The target is an RNA polymerase sigma-70 region 4 domain-containing protein from Bacillaceae.

Target sequence: MGAISEKERRLESKYPALDNPAGVRMLLGDYHALKERQYAGDYDAVVILVDLATAIERAGLTDRQREALRLVFEDDLSQVDTADMLGVSKQTVNRLVSVGLAKVARVFESWARQGEGYSLDVNETEGERQNDEIH

Starting nanobody, numbered sequentially along the chain: EVQLVESGGGLVQPGGSLTLSCAASGFTFSIAYMAWYRQAPGKKRELVAGVVSSGFPDYMDSVKGRFTISRDNAKNSVYLQMNSLRAEDTAVYYCAAVDEDDSVEPYWGQGTLVTVSS

Backbone model:
Amino acid sequence: MGAISEKERRLESKYPALDNPAGVRMLLGDYHALKERQYAGDYDAVVILVDLATAIERAGLTDRQREALRLVFEDDLSQVDTADMLGVSKQTVNRLVSVGLAKVARVFESWARQGEGYSLDVNETEGERQNDEIH
Amino acid sequence: EVQLVESGGGLVQPGGSLTLSCAASGFTFSIAYMAWYRQAPGKKRELVAGVVSSGFPDYMDSVKGRFTISRDNAKNSVYLQMNSLRAEDTAVYYCAAVDEDDSVEPYWGQGTLVTVSS
């Protein structure tokens, strides 16, 4: 582990398994609680939300998958209401969410495989190239 | 082309078990969302269980704890283990495949009949 020690290992111990859809679902299910912590000046919540936004941006979500995740987790709509808004069945909403969560989890998995686990070094588009990377 | 071939259906008593299998070909199985749907007479086809390409499952509430979906990407196969079967589980069960990146409509198998009866 590089400069991010095991002492500071995860940004939030509550989200230890973001490399799978269930962990990502838990993080997204806490979205509003994290926003409230951000407004209260909790820097850990700010970092988590930035990483989540970056992961969503890089997940390769289809438009329908992105919209389904937004409606369900950010707008807090039921699956029935989400289905009505998207013009699809509840079963299709379930699929869009499941696949979307798996795609976001792949981004977190990719970051973990870079040897840093869940790391802030994956800063958006300005990420610095790592000339010293051995692997 | 795309083929989904179900097997394992049959007649079973309440409380019994069946394993459904679906052999897939004609597409990249390892990146597909795979699912089992069922349709009882006079009812809409409904999702029973699905599994994303990474292997994580999801279930309708009425089958949680009784049914287990799994996939074997090396064999291009998806399975549904059905335990503690009830009369209301009687239906034609369909294997379905959806490309996780760009599919609106699933590819469907021909279906296999499961009858739960005394």

All structures and outcomes described here were computed, and remain predictions that no experiment has checked.

## Trial 1: Val52 and Asp58

The variant with leucine in place of Val52 and arginine in place of Asp58 was predicted to lower affinity. In the binder's CDR2, Val52 had rested against target Ser98, Val99 and Ala102, while Asp58 hydrogen-bonded to target Asn94. The variant could not be placed reliably, leaving the cause unclear. The start remained the working design.

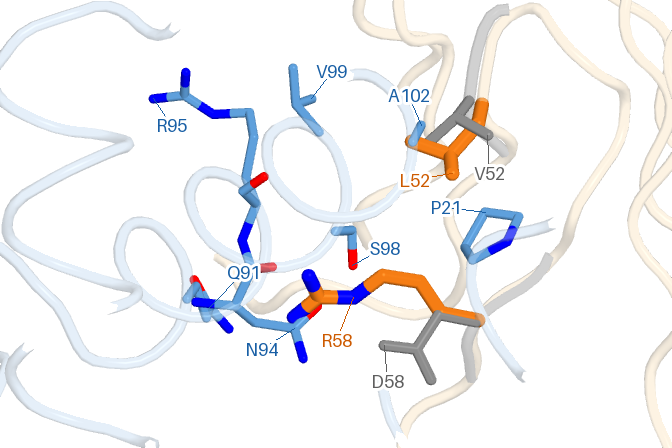
Leu52 and Arg58 (orange) overlaid on the earlier pose, with old side chains in gray and target residues, including Asn94 and Val99, in blue. Throughout, dashed lines are the polar contacts of just the one model drawn; the text follows the consensus of the predictions, so the two can differ.

## Trial 2: Ser103

Aspartate in place of Ser103 was a large predicted improvement on the working design. This CDR3 serine had made a backbone hydrogen bond with target Arg95. Aspartate formed a salt bridge with that arginine, made a backbone hydrogen bond with target Arg64 and leaned on target Leu96. Its negative charge probably suited this basic patch, and the change was kept.

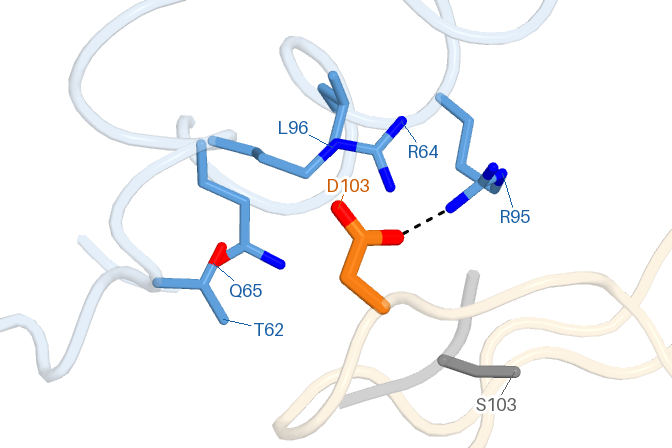
Aspartate in place of Ser103, near target Arg64, Arg95 and Leu96.

## Trial 3: Ser53 and Val98

The binder received threonine in place of both Ser53 and Val98, and modelled binding was severely impaired. Position 53 still grazed target Arg106, and position 98 still met target Arg95. Binder Asp101 gained contacts with target Thr62 and Gln65, while Asp103 switched its salt bridge from target Arg95 to Arg64. That rearrangement may have been costly. Neither change was kept.

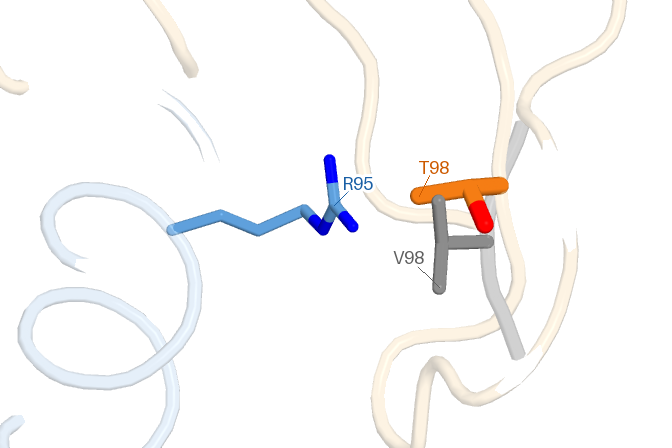
Threonine in place of Val98, beside target Arg95.

## Trial 4: Asp101

With glutamine in place of Asp101, predicted binding stayed about level with the working design. A salt bridge to target Lys103 gave way to faint contacts with target Gly60, Thr62 and Lys103. Binder Asp103 gained a salt bridge to target Arg64, perhaps compensating. Asp101 stayed.

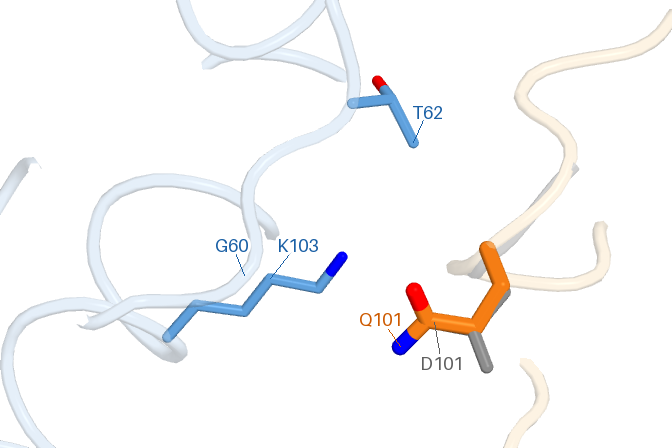
Glutamine in place of Asp101 near target Gly60, Thr62 and Lys103, with the old binder overlaid on the new pose.

## Trial 5: Glu100 and Val104

According to the model, leucine in place of Glu100 and glutamate in place of Val104 probably lowered affinity sharply. Glu100 had made backbone hydrogen bonds with target Gln65 and Lys103, touched Val99 and formed a salt bridge with Arg106. Binder Val104 had only brushed target Arg95. Leucine cannot form that bridge, a possible cost, but no dependable pose emerged. Both changes were dropped.

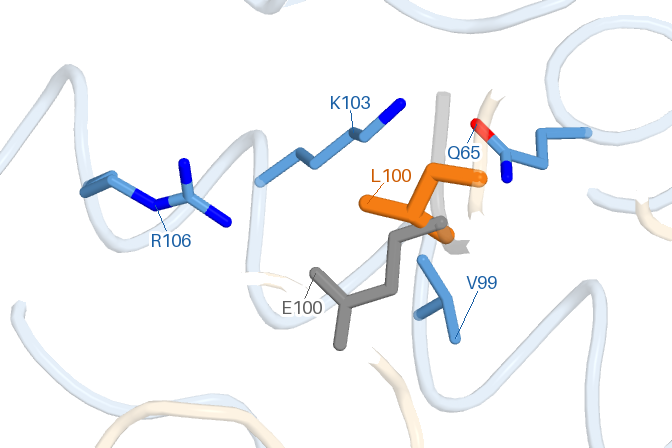
Leucine in place of Glu100, overlaid on the earlier pose near target Gln65, Val99, Lys103 and Arg106.

## Trial 6: Phe56 and Val98

The variant with tryptophan in place of Phe56 and leucine in place of Val98 was predicted to bind far more weakly. Position 56 still lay against target Asn20 and Pro21, and position 98 against target Arg95. Binder Asp58 even gained a hydrogen bond to target Ser98, so the contacts did not explain the loss. The pair was discarded.

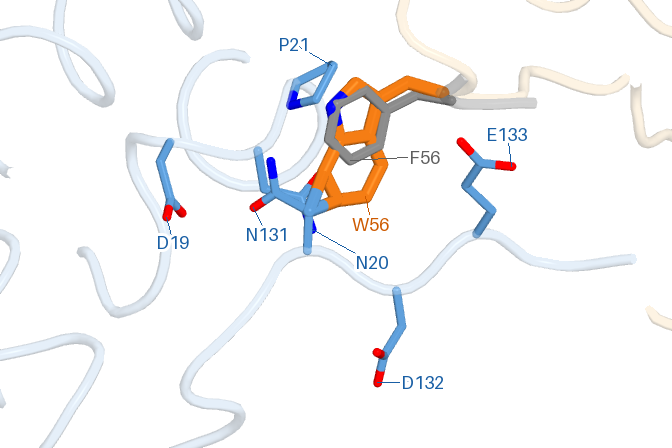
Tryptophan in place of Phe56, near target Asp19, Asn20 and Pro21.

## Trial 7: Val98 and Asp101

Isoleucine in place of Val98, with lysine in place of Asp101, was a large computed step back. Val98 had touched target Arg95, and Asp101 had paired with target Lys103. Two facing lysines might repel, but the variant lacked a reliable pose and isoleucine could also have contributed. Neither change stayed.

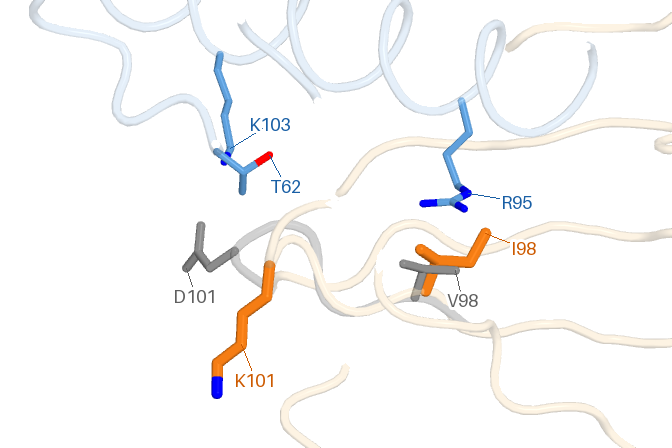
Ile98 and Lys101 overlaid on the earlier pose, near target Thr62, Arg95 and Lys103.

## Trial 8: Asp101 and Asp103

The binder took tryptophan in place of Asp101 and tyrosine in place of Asp103, and predicted binding fell steeply. The aspartates had formed salt bridges with target Lys103 and Arg95, respectively. Removing both charges plausibly hurt, though the new arrangement was uncertain. The working design stood.

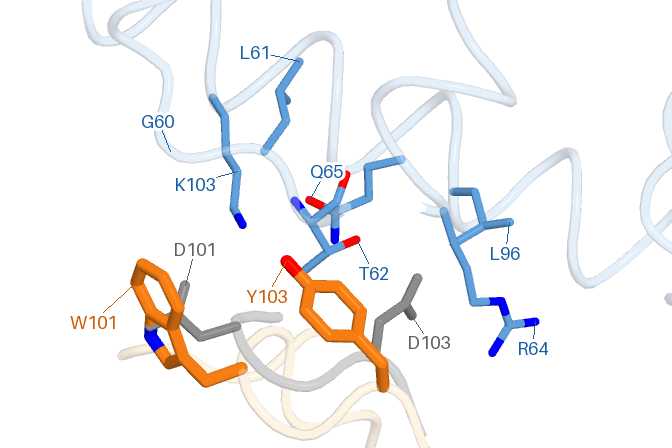
Trp101 and Tyr103 overlaid on the earlier pose, near target Arg64, Leu96 and Lys103.

## Trial 9: Phe56

With asparagine in place of Phe56, modelled binding deteriorated greatly. The phenyl ring had covered target Asn20 and Pro21, whereas the smaller, polar asparagine reached only Pro21. Binder Asp103 also lost its salt bridge to target Arg95. The target loop seemed to suit a broad nonpolar face, and Phe56 stayed.

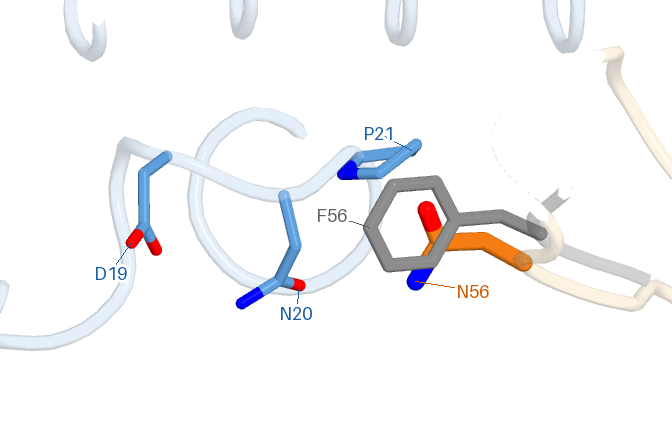
Asparagine in place of Phe56, beside target Asp19, Asn20 and Pro21.

## Trial 10: Asp101 and Val104

In the model, tyrosine in place of Asp101 and aspartate in place of Val104 probably boosted affinity. Position 101 traded its salt bridge with target Lys103 for packing against it. Asp104 skimmed target Arg64 as well as Arg95, which valine had already brushed. The ring, the acid near two arginines, or both may have helped. Both joined the working design.

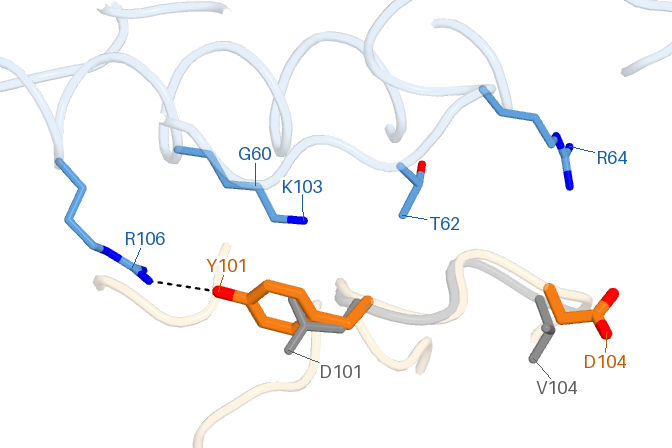
Tyr101 and Asp104, with target Gly60, Thr62, Arg64 and Lys103.

## Trial 11: Val98 and Asp104

The variant with leucine in place of Val98 and tyrosine in place of Asp104 had much lower predicted affinity. Val98 had sat against target Arg95, with Asp104 lightly touching target Arg64 and Arg95. Extra bulk or lost charge could have mattered, but the pose was too uncertain to tell. Both changes were dropped.

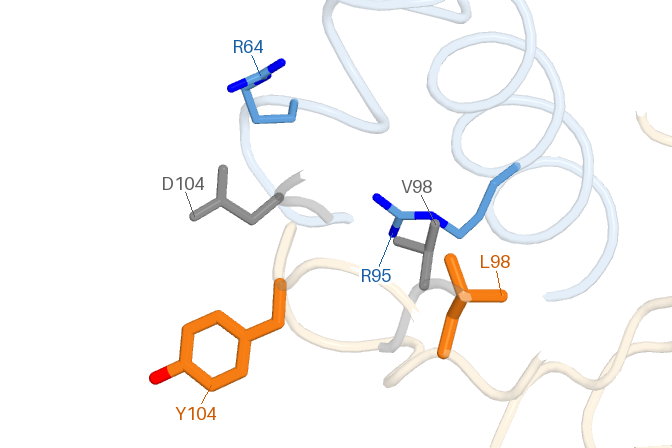
Leu98 and Tyr104, with target Arg64 and Arg95.

## Trial 12: Tyr33

Phenylalanine in place of Tyr33 was a predicted regression from the working design. Either ring at this CDR1 position rested on target Arg95 and Val99. The hydroxyl therefore seemed to matter, although the contacts did not show why. Tyr33 stayed.

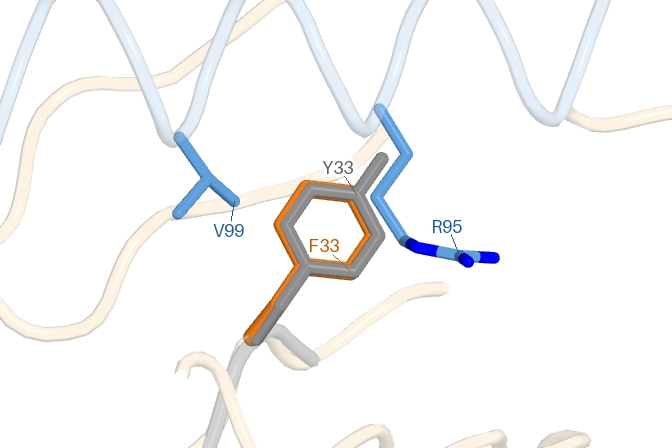
Phenylalanine in place of Tyr33, beside target Arg95 and Val99.

## Trial 13: Tyr101 and Asp103

The binder was given leucine in place of both Tyr101 and Asp103, and computed binding suffered badly. Tyr101 had lain against target Lys103, while Asp103 by now hydrogen-bonded to target Thr62 and kept its backbone bond with Arg64. Leucine's side chain offers neither charge nor hydrogen bonds, a possible explanation, but no trustworthy pose emerged. Neither change was kept.

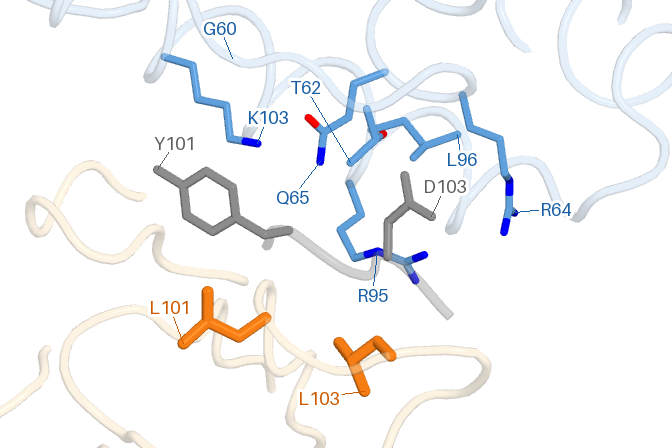
Leu101 and Leu103 overlaid on the earlier pose, near target Thr62, Arg64 and Lys103.

## Trial 14: Asp58 and Pro106

With asparagine in place of Asp58 and glutamate in place of Pro106, predicted binding improved. Position 58 exchanged its hydrogen bond to target Asn94 for glancing contacts with Asn94 and Ser98. Binder position 106 had no steady target contact before or after. These contacts left the gain unexplained, and both changes were carried forward.

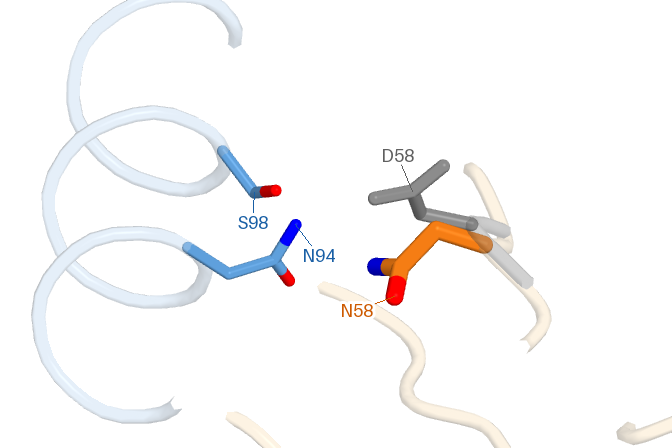
Asparagine in place of Asp58, near target Asn94 and Ser98.

## Trial 15: Ile31 and Asn58

The model suggested that leucine in place of Ile31 and aspartate in place of Asn58 probably left affinity about the same. Aspartate restored the hydrogen bond to target Asn94, while neither residue at binder position 31 engaged the target steadily. This hinted, without proof, that Glu106 had contributed to the previous gain. The working design was unchanged.

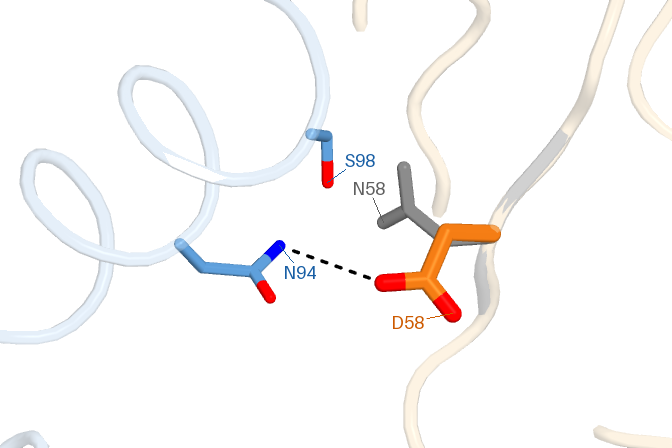
Aspartate in place of Asn58, near target Asn94 and Ser98.

## Trial 16: Val52 and Tyr101

The variant with isoleucine in place of Val52 and valine in place of Tyr101 was predicted to weaken binding greatly. Val52 had nestled against the target helix at Ser98, Val99 and Ala102, and binder Tyr101 against target Lys103. Crowding at the helix or loss of the ring might explain it, though the variant could not be positioned with confidence. Both changes were discarded.

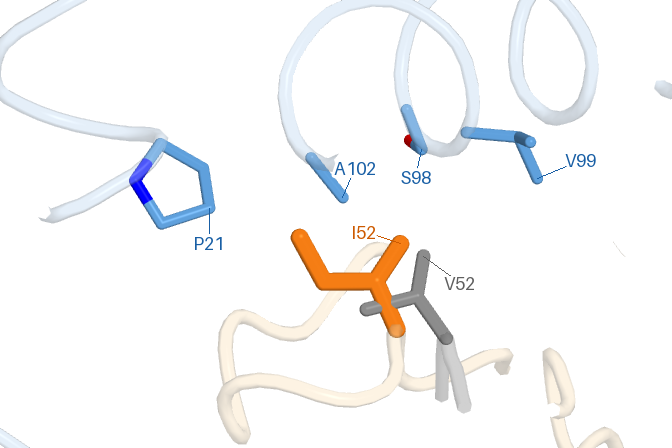
Isoleucine in place of Val52, overlaid on the earlier pose near target Ser98, Val99 and Ala102.

## Trial 17: Tyr101

Tryptophan in place of Tyr101 made essentially no difference to predicted binding. The larger ring kept the contact with target Lys103 and also reached target Gly60. Either aromatic side chain appeared to serve, and Tyr101 stayed.

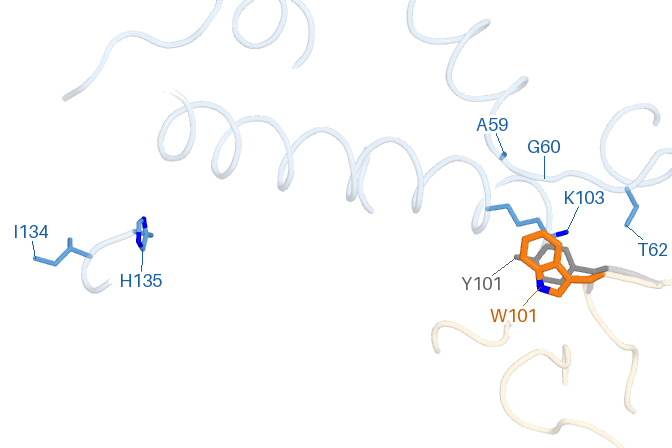
Tryptophan in place of Tyr101, near target Gly60, Thr62 and Lys103.

## What the predictions favored

The best design came from trial 14 and was predicted to bind far better than the start, with a confidently modelled interface. It carried Asn58, Tyr101, Asp103, Asp104 and Glu106.

Final sequence: EVQLVESGGGLVQPGGSLTLSCAASGFTFSIAYMAWYRQAPGKKRELVAGVVSSGFPNYMDSVKGRFTISRDNAKNSVYLQMNSLRAEDTAVYYCAAVDEYDDDEEYWGQGTLVTVSS

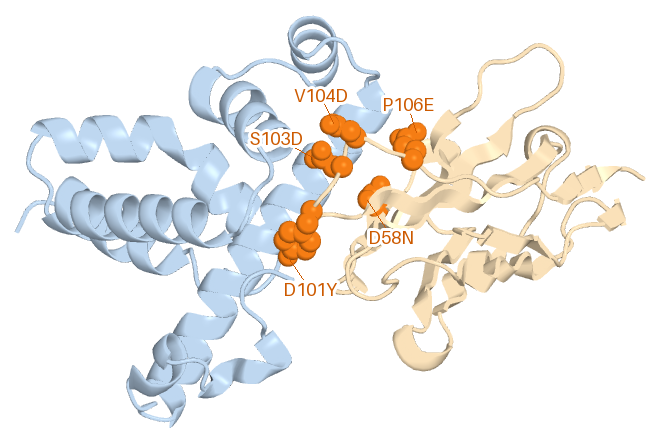
The final complex, with the target pale blue, the binder pale orange and side chains that differ from the start as orange spheres.

The predictions favored a binder that packed along the target helix from Gln91 to Lys103. Binder Tyr37 and Leu47 met target Gln91, Tyr33 and Val98 met target Arg95, and Val52 sat against target Ser98, Val99 and Ala102. Binder Phe56 covered the target loop at Asn20 and Pro21, while tyrosine or tryptophan at position 101 suited target Lys103.

They also favored an acidic CDR3, most clearly aspartate at 103, which in the final design hydrogen-bonded to target Thr62 and Gln65. Binder Asp104 formed a salt bridge with target Arg64, and Glu100 made backbone hydrogen bonds with target Gln65 and Lys103. In CDR2, position 58 seemed to accept aspartate or asparagine.

The predictions argued against removing Tyr33's hydroxyl or putting a small polar residue at 56. More tentatively, since those changes came in pairs, they disfavored enlarging the binder's valines at 52 and 98, or replacing its acids at 100, 103 and 104 with nonpolar or aromatic side chains.